User: The target is restriction endonuclease subunit S from Bacillota.

Target sequence: MKIKIGDITKIRTGKLDANAADENGQYPFFTCSKEPLKINTYSYDCECVLVAGNGDLNVKYYNGKFDAYQRTYIIEDDSDGLLFMPYLYFFMESYIDELRKQSIGGVIKYIKLKNLTDALIELPSIEVQRKIVNIISKAKEIVRRKENEFELLDELVKARFVEMFGDLRVNDKGWKYYKLDELTELITDGEHATPKRTTQGIYLLSARNVLNHQLSLEDVDYIDYDEFSRISRRIIPREGDVLISCSGSIGRCCVVPKNIKFQMVRSIALLRFKSNINPVFAEYMITSDYLQNQINKSKTASSQANLFQGKIKSLKGVVPPLELQNQFASFVQEIDKSRLLNICLKSLVESVLKIRIFSEYKKSS

Starting minibinder: EVEELVEVVKEFSEYFSREAYKKLAEEILEFIKRGEKEMKLMQIKLFIKMFPMSDERKKKLFEEYGLAEEYEEVK

Here is the predicted structure of the unmutated complex.
């Protein structure tokens, strides 16, 4: 059935301080960081699973020459042929949240050797372990490819923008410059008073919720209907409005999508463009290096990032023919369908990877 | 792309219990129901390809997870 990892493995730690790293080294140096460092020498040459012993816990698989930080656990096979190490690696990845719950300490959390040795793993035949590893590996490869495709799609959209409208920094297409104030029906910001927040209700957005080309609702505040009604006296955001982050990481920009009800605080600016400006074109113009350079020059002497409404009004953009703007927006819409499909596929595969499959395999007779 | 995912689910069904296959489907449905409408519609289309079943079972299952309206839009 289940067996203690300590009964089928040998576990030791590295011996080096993190300052032993050498950026030009030829061997991996496994510290507790997410990305391994490099080092010129090695103390180990084995197939292993590496577990960060403190900090932001993580798990790695390696087979080869390396060195390790003194608080990195090195787990090797000691099962006399019963354990396939990649199977242990995937188990430990799925177990990391449990290890985080077991971690102790104050500012820097850590785990003890006993937290690893006492972990229980279902140990089927070696052949079943290999099959489980193959299934998980295929799922992970799908996720990796979808992540790469998101990056390629982003590059494709940026390239299309430059193809159609030129590099706005040098203005090789010769467009006339206009202030954003001239291109908009309205430029305003969100609520200046501190809204009364609730644990659920209508979304209340702040600058952290405005990402380039999308809204993020993962960490969002709420207000009740009465507070929404009070704030809505001045402005109600609608589909096609363009939002800009005005504090913290300033200059992030997205178009308000369909079917969302929200209010916003003063850290978000709202731009409602005139009918000769396509909001998707405006979004990509604002996120371009040309507009972002203008935004970055507005920083105060105090180095605190702030983007005032008056500065937004004075930002200079261009107005290509509306037909070209709409052609670009149609291209973005086509790309967004591919992005949505890829997001859906990635999310479904990640659900496969979340299932605790190590206890649900078909048992041999 | 979609075919690769269908193959993963098929291999899952070959090597894991009927209970694990059911749990996989249930976990995915719980994820789908938390999403925005446009995402739900796309993910329901993909779910149907991943988990072939009778029309009667699909209708019952999507009703159980509060996705009946979205399922009717996808059909």
């Amino acid at each position: 059935m289940k067996i203690k990892i300590g009964d089928i493995t040998k576990i030791r730690t590295g011996k080096l301080d993190a300052n032993a790293a050498d950026e030009n080294g030829q061997y991996p140096f496994f510290t507790c960081s997410k990305e391994p460092l490099k080092i010129n020498t090695y103390s180990y040459d084995c197939e292993c699973v590496l577990v960060a012993g403190n900090g932001d816990l993580n798990v790695k698989y390696y087979n080869g020459k390396f060195d390790a930080y003194q608080r990195t656990y090195i787990i090797e096979d000691d099962s006399d042929g019963l354990l396939f190490m990649p199977y242990l690696y995937f188990f430990m990845e799925s177990y990391i949240d449990e290890l985080r719950k077991q971690s102790i300490g104050g500012v820097i959390k850590y785990i003890k050797l006993k937290n690893l040795t006492d972990a229980l793993i279902e140990l089927p035949s070696i052949e079943v372990q290999r099959k489980i590893v193959n299934i998980i590996s295929k799922a992970k490869e799908i996720v990796r490819r979808k992540e790469n495709e998101f990056e390629l799609l982003d590059e494709l959209v940026k390239a299309r923008f430059v193809e159609m409208f030129g590099d706005l920094r040098v203005n090789d297409k010769g467009w006339k410059y206009y202030k954003l104030d001239e291109l908009t029906e309205l430029i305003t910001d969100g609520e200046h008073a501190t809204p009364k927040r609730t644990t659920q209700g209508i979304y209340l957005l702040s600058a952290r919720n405005v990402l380039n080309h999308q809204l993020s609702l993962e960490d969002v505040d709420y207000i009740d209907y009465d507070e929404f009604s009070r704030i809505s006296r001045r402005i109600i955001p609608r589909e096609g409005d363009v939002l800009i982050s005005c504090s913290g990481s300033i200059g992030r920009c997205c178009v308000v999508p369909k079917n969302i009800k929200f209010q916003m605080v003063r850290s978000i600016a709202l731009l409602r463009f005139k009918s000769n400006i396509n909001p998707v074109f405006a979004e990509y113009m604002i996120t371009s290096d040309y507009l972002q350079n203008q935004i970055n020059k507005s920083k105060t002497a105090s180095s605190q990032a702030n983007l005032f409404q008056g500065k937004i009004k004075s930002l200079k953009g261009v107005v290509p023919p509306l037909e070209l703007q709409n052609q670009f927006a149609s291209f973005v819409q086509e790309i967004d369908k591919s992005r949505l499909l890829n997001i859906c596929l990635k999310s479904l595969v990640e659900s496969v990877l979340k299932i605790r499959i190590f206890s649900e395999y078909k048992k041999s007779s | 792309e979609v075919e690769e995912l269908v193959e993963v689910v098929k291999e899952f069904s070959e090597y894991f219990s009927r209970e694990a296959y059911k749990k996989l489907a249930e976990e995915i449905l719980e994820f789908i129901k938390r999403g925005e409408k446009e995402m739900k519609l796309m993910q329901i289309k993909l779910f149907i390809k991943m988990f072939p079943m009778s029309d009667e079972r699909k209708k019952k299952l999507f009703e159980e997870y509060g996705l009946a309206e979205e399922y009717e839009e996808v059909k």

All structures and binding effects here are computed, and only experiments could confirm them.

What does F16E/A20Y do in the first round?

Reply: Predicted binding is much weaker, with no reliable pose. The binder's loop residue F16 lay against target I132, I135 and I357, and A20 in helix 2 against target E360. A charge probably suits those isoleucines poorly, though tyrosine's bulk may also hurt. The starting design remains the incumbent.

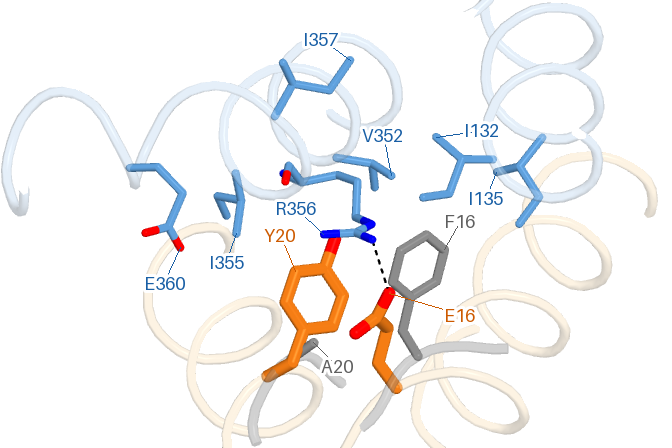
F16E/A20Y near target I132, I357 and E360, with old side chains gray, new ones orange and target residues blue. Dashes in these pictures mark polar contacts in a single prediction; only those that persist from model to model count as bonds in the text.

User: What about I28L/E36K?

Reply: Predicted binding is essentially unchanged, so neither mutation is kept. In helix 2, L28 retains target L348 but loses S351. Loop position 36 goes from grazing target L217 to having no steady partner.

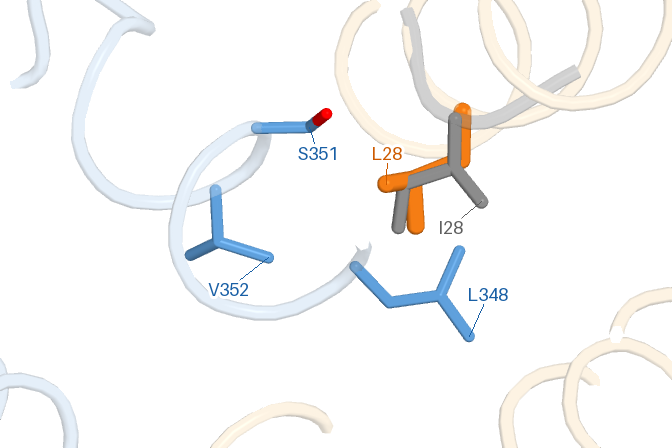
I28L beside target L348, S351 and V352.

User: And L24F/F31R/L46K?

Reply: These weaken predicted binding and are dropped. The original residues, in helices 2 and 3, covered a helical stretch of the target from C344 to V352. No dependable pose emerges, but lysine may be unwelcome beside nonpolar target L345 and L348.

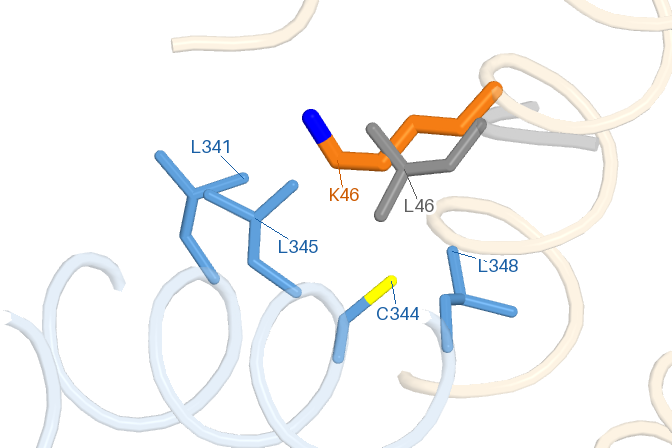
L46K near target C344, L345 and L348.

User: How does E11N/K23G fare?

Reply: Predicted binding is weaker, and the incumbent stays. E11 in helix 1 formed a salt bridge with target K138, as did K23 in helix 2 with target E360. The new pose is uncertain, but both charges are gone, and glycine may loosen its helix.

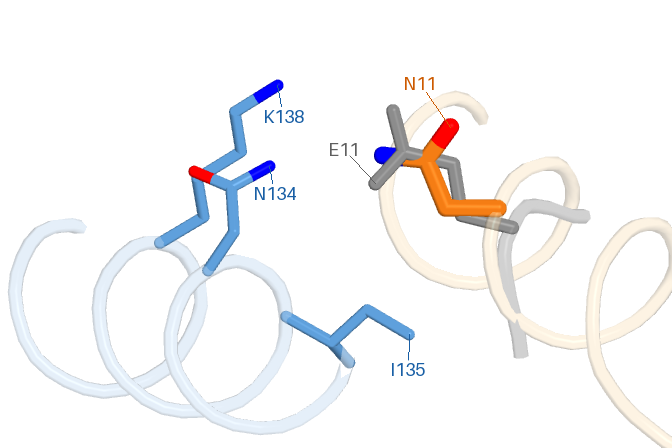
E11N beside target I135 and K138.

User: What comes of F16L/E36L?

Reply: Predicted binding is stronger, making this the incumbent. L36 packs against target L217, P257 and I260, a nonpolar patch that plausibly prefers leucine to glutamate. L16 keeps only target I357, while binder F12 gains target I135, I136 and V352. Either loop mutation could be responsible.

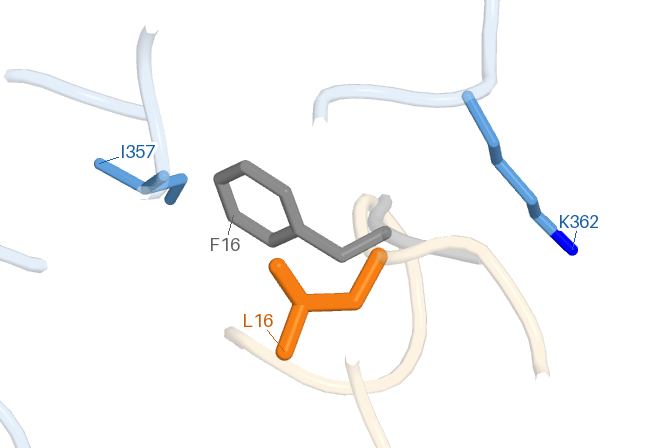
F16L near target I357 and K362, with the old binder laid onto the new pose.

User: Next, F12G/E14D/K23R?

Reply: Binding is predicted to be much weaker, so these are discarded. Glycine removes the helix 1 ring that touched four nonpolar target residues, a likely cost. The other mutations preserve charge near target K362 and E360, but with no trustworthy pose their roles are unclear.

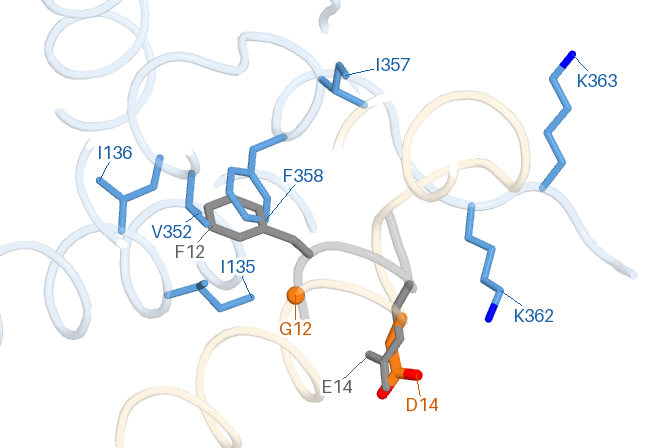
F12G/E14D near target I135, I357 and K362.

User: What about F12W/S17N/L36R?

Reply: The incumbent holds, as predicted binding is far weaker. W12 loses target I136, and R36 loses target L217 and I260, suggesting that charge fits that patch poorly. Loop residue N17 makes a backbone hydrogen bond to target E360, apparently too little to compensate.

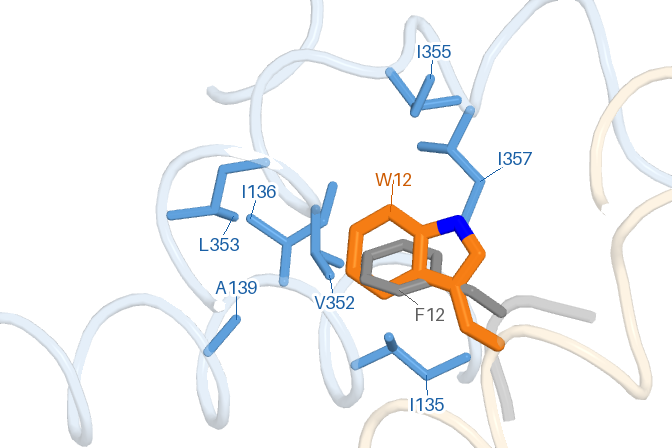
F12W among target I135, I136, V352 and I357.

User: And L5E/Y15R/I28V?

Reply: Predicted binding weakens sharply, and nothing carries forward. In helix 1, L5 touched target L348 and Y15 lay against target V128, K131, I135 and Y361; binder I28 made only glancing contact. The pose is unresolved, but charging two packing residues is a plausible cause.

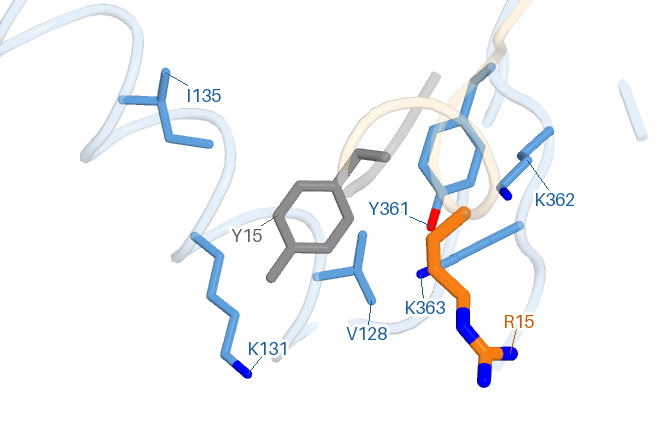
Y15R near target V128, K131 and Y361, with the variant laid onto the earlier pose.

User: What does E4K/L5R/L16F do?

Reply: It gives much weaker predicted binding and no credible pose, so it is set aside. E4 in helix 1 paired with target R145, and L5 packed against target L348. Two new positive charges may be repelled there, while the effect of restoring F16 cannot be separated.

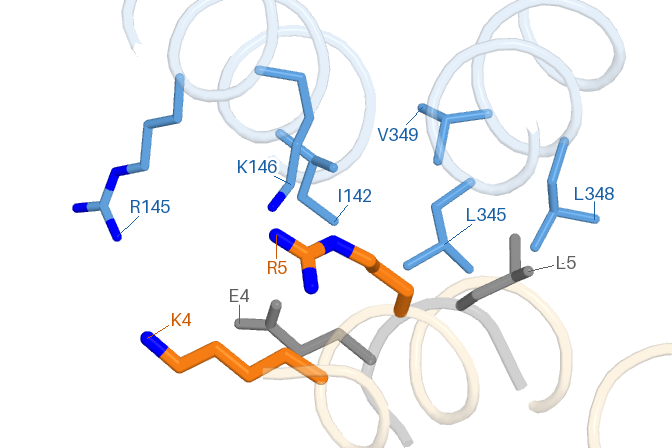
E4K/L5R near target R145, K146 and L348.

User: How about E1D/V8I?

Reply: This pair strengthens predicted binding and is kept. In helix 1, I8 packs against target K138, A139 and I142, which valine only brushed, so its extra carbon may fill a gap. At the binder's tip, D1 loses a salt bridge to target K146 but also a close approach to negatively charged target E149.

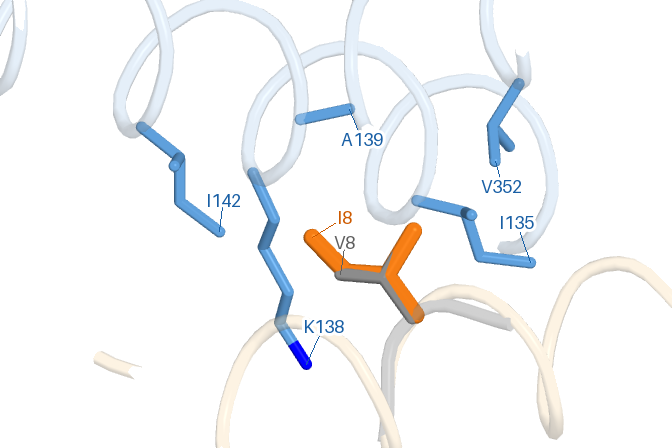
V8I beside target K138, A139 and I142.

User: What happens with E11P/L16F?

Reply: Predicted binding is weaker, leaving the incumbent in place. F16 regains target I132, I135 and Y361, but P11 loses the salt bridge to target K138. Binder L5, I8 and F12 each shed a contact too, perhaps because proline distorts helix 1.

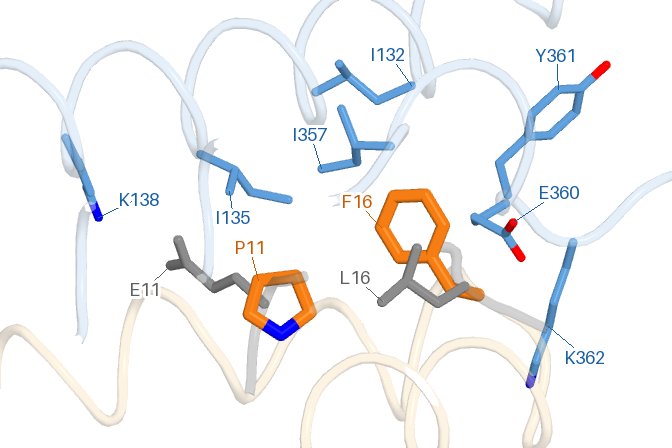
E11P/L16F near target I132, I135, K138 and Y361.

User: And E4L/E7F/A20V?

Reply: Much weaker predicted binding rules these out. E4L removes the charge that paired with target R145, which may matter. Binder E7 in helix 1 had no steady partner, and A20 touched target E360. Without a reliable pose, the cause stays open.

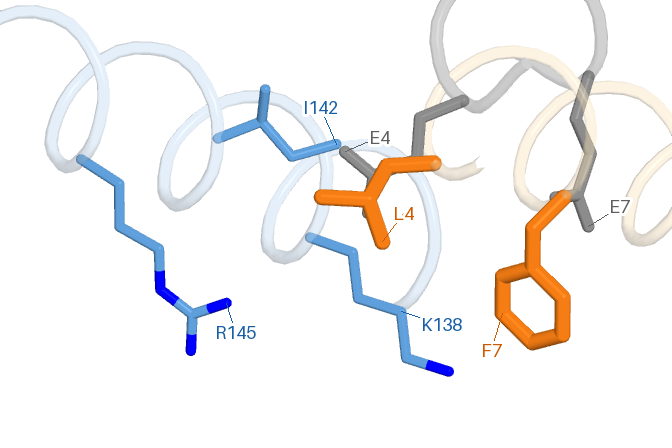
E4L/E7F near target K138, I142 and R145.

User: What about L24F/M39F?

Reply: Predicted binding comes out weaker, so both are dropped. F24 touches target V352 and I355, just as leucine did. F39 in helix 3 keeps target L340 but loses C344, and binder K37 loses target N259. The rings seem to add bulk without useful packing.

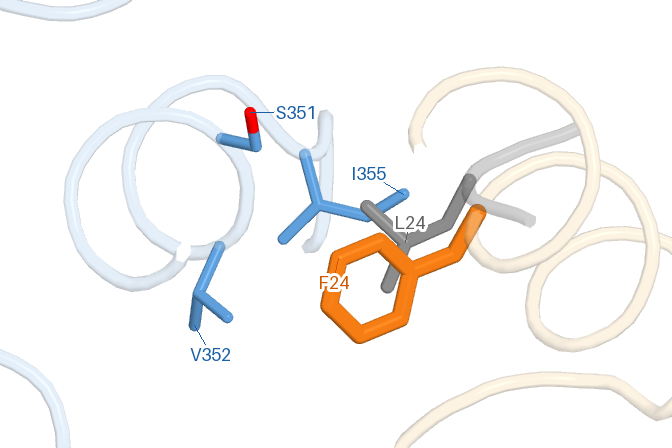
L24F beside target S351, V352 and I355.

User: How does V2L/Y15R/M39L fare?

Reply: It is predicted to bind far more weakly and is not kept. V2 in helix 1 grazed target L345, and M39 touched target L340 and C344, while Y15 lay across a broad, mostly nonpolar surface. The pose is uncertain. Both rounds containing Y15R fare badly, which casts suspicion on it without isolating it.

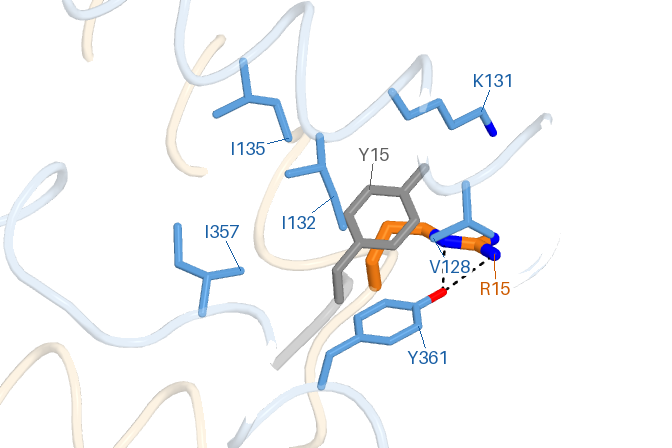
Y15R among target V128, K131, I135 and Y361.

User: Next, F31K/M42I/Q43M?

Reply: Stronger predicted binding makes this the new incumbent. Where F31 simply rested on target S347, K31 hydrogen-bonds to target S347 and S351. In helix 3, I42 adds target L340, while M43 keeps target C344 and L348 but gives up glutamine's hydrogen bond to target S347. Together they may better match this helix's polar and nonpolar parts.

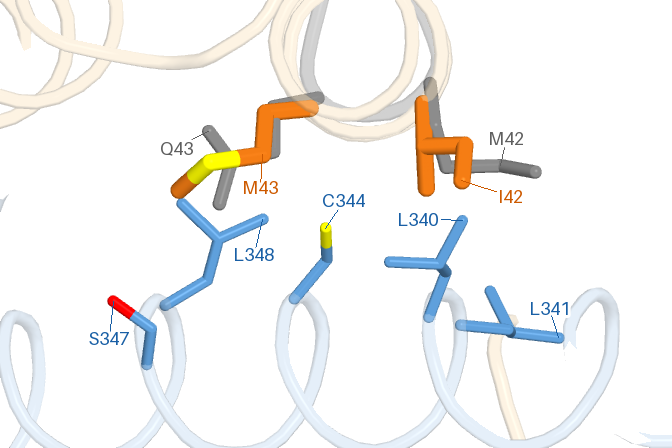
M42I/Q43M near target L340, C344 and L348.

User: And F12L/E27D/L46I?

Reply: Predicted binding is stronger, and all three carry forward. L12 keeps target I135, I355 and I357 but loses I136 and V352, I46 keeps only target L348, and position 27 still has no steady partner. Elsewhere, target I142 trades binder I8 for E4, and binder L24 regains target I355. These contacts do not clearly explain the gain.

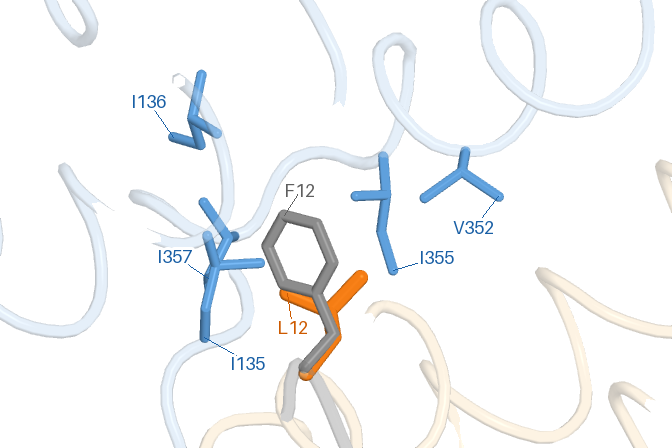
F12L among target I135, I355 and I357.

User: Which design is best overall?

Reply: The incumbent, carrying E1D/V8I/F12L/F16L/E27D/F31K/E36L/M42I/Q43M/L46I. Its interface is confidently modelled, and its predicted binding is much stronger than the starting design's.

Final sequence: DVEELVEIVKELSEYLSREAYKKLAEDILEKIKRGLKEMKLIMIKIFIKMFPMSDERKKKLFEEYGLAEEYEEVK

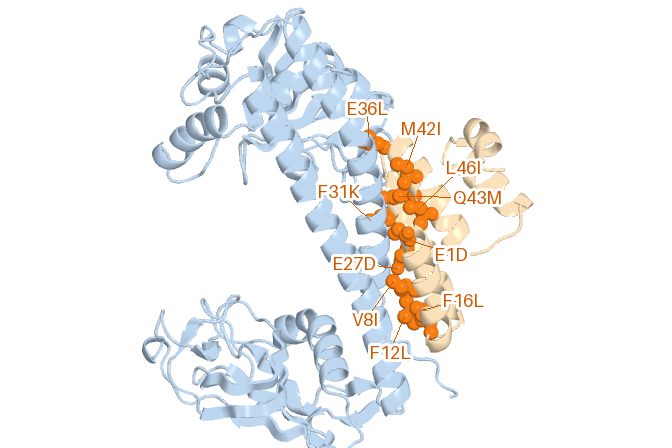
The final complex, with the target pale blue, the binder pale orange and the mutated side chains as orange spheres.

User: What does this target want from a binder?

Reply: The predictions favor nonpolar packing edged with polar partners, though every round combined mutations, so individual preferences are inferred. They favor aliphatic residues at binder positions 5, 8, 12, 16 and 24, facing target I135, A139, L348, I355 and I357, with Y15 spread over target V128 and Y361. Binder M39, I42, M43 and I46 cover target L340, C344 and L348, while L36 suits the patch around target L217.

Among polar residues, they favor binder E4 and E11 opposite target R145 and K138, and K31 reaching target S347, S351 and E218. Designs fare worse when they lose those glutamates, put charge at positions 5, 15, 16 or 46, bring glycine or proline into the helices, or add aromatic bulk at 12, 20, 24 or 39.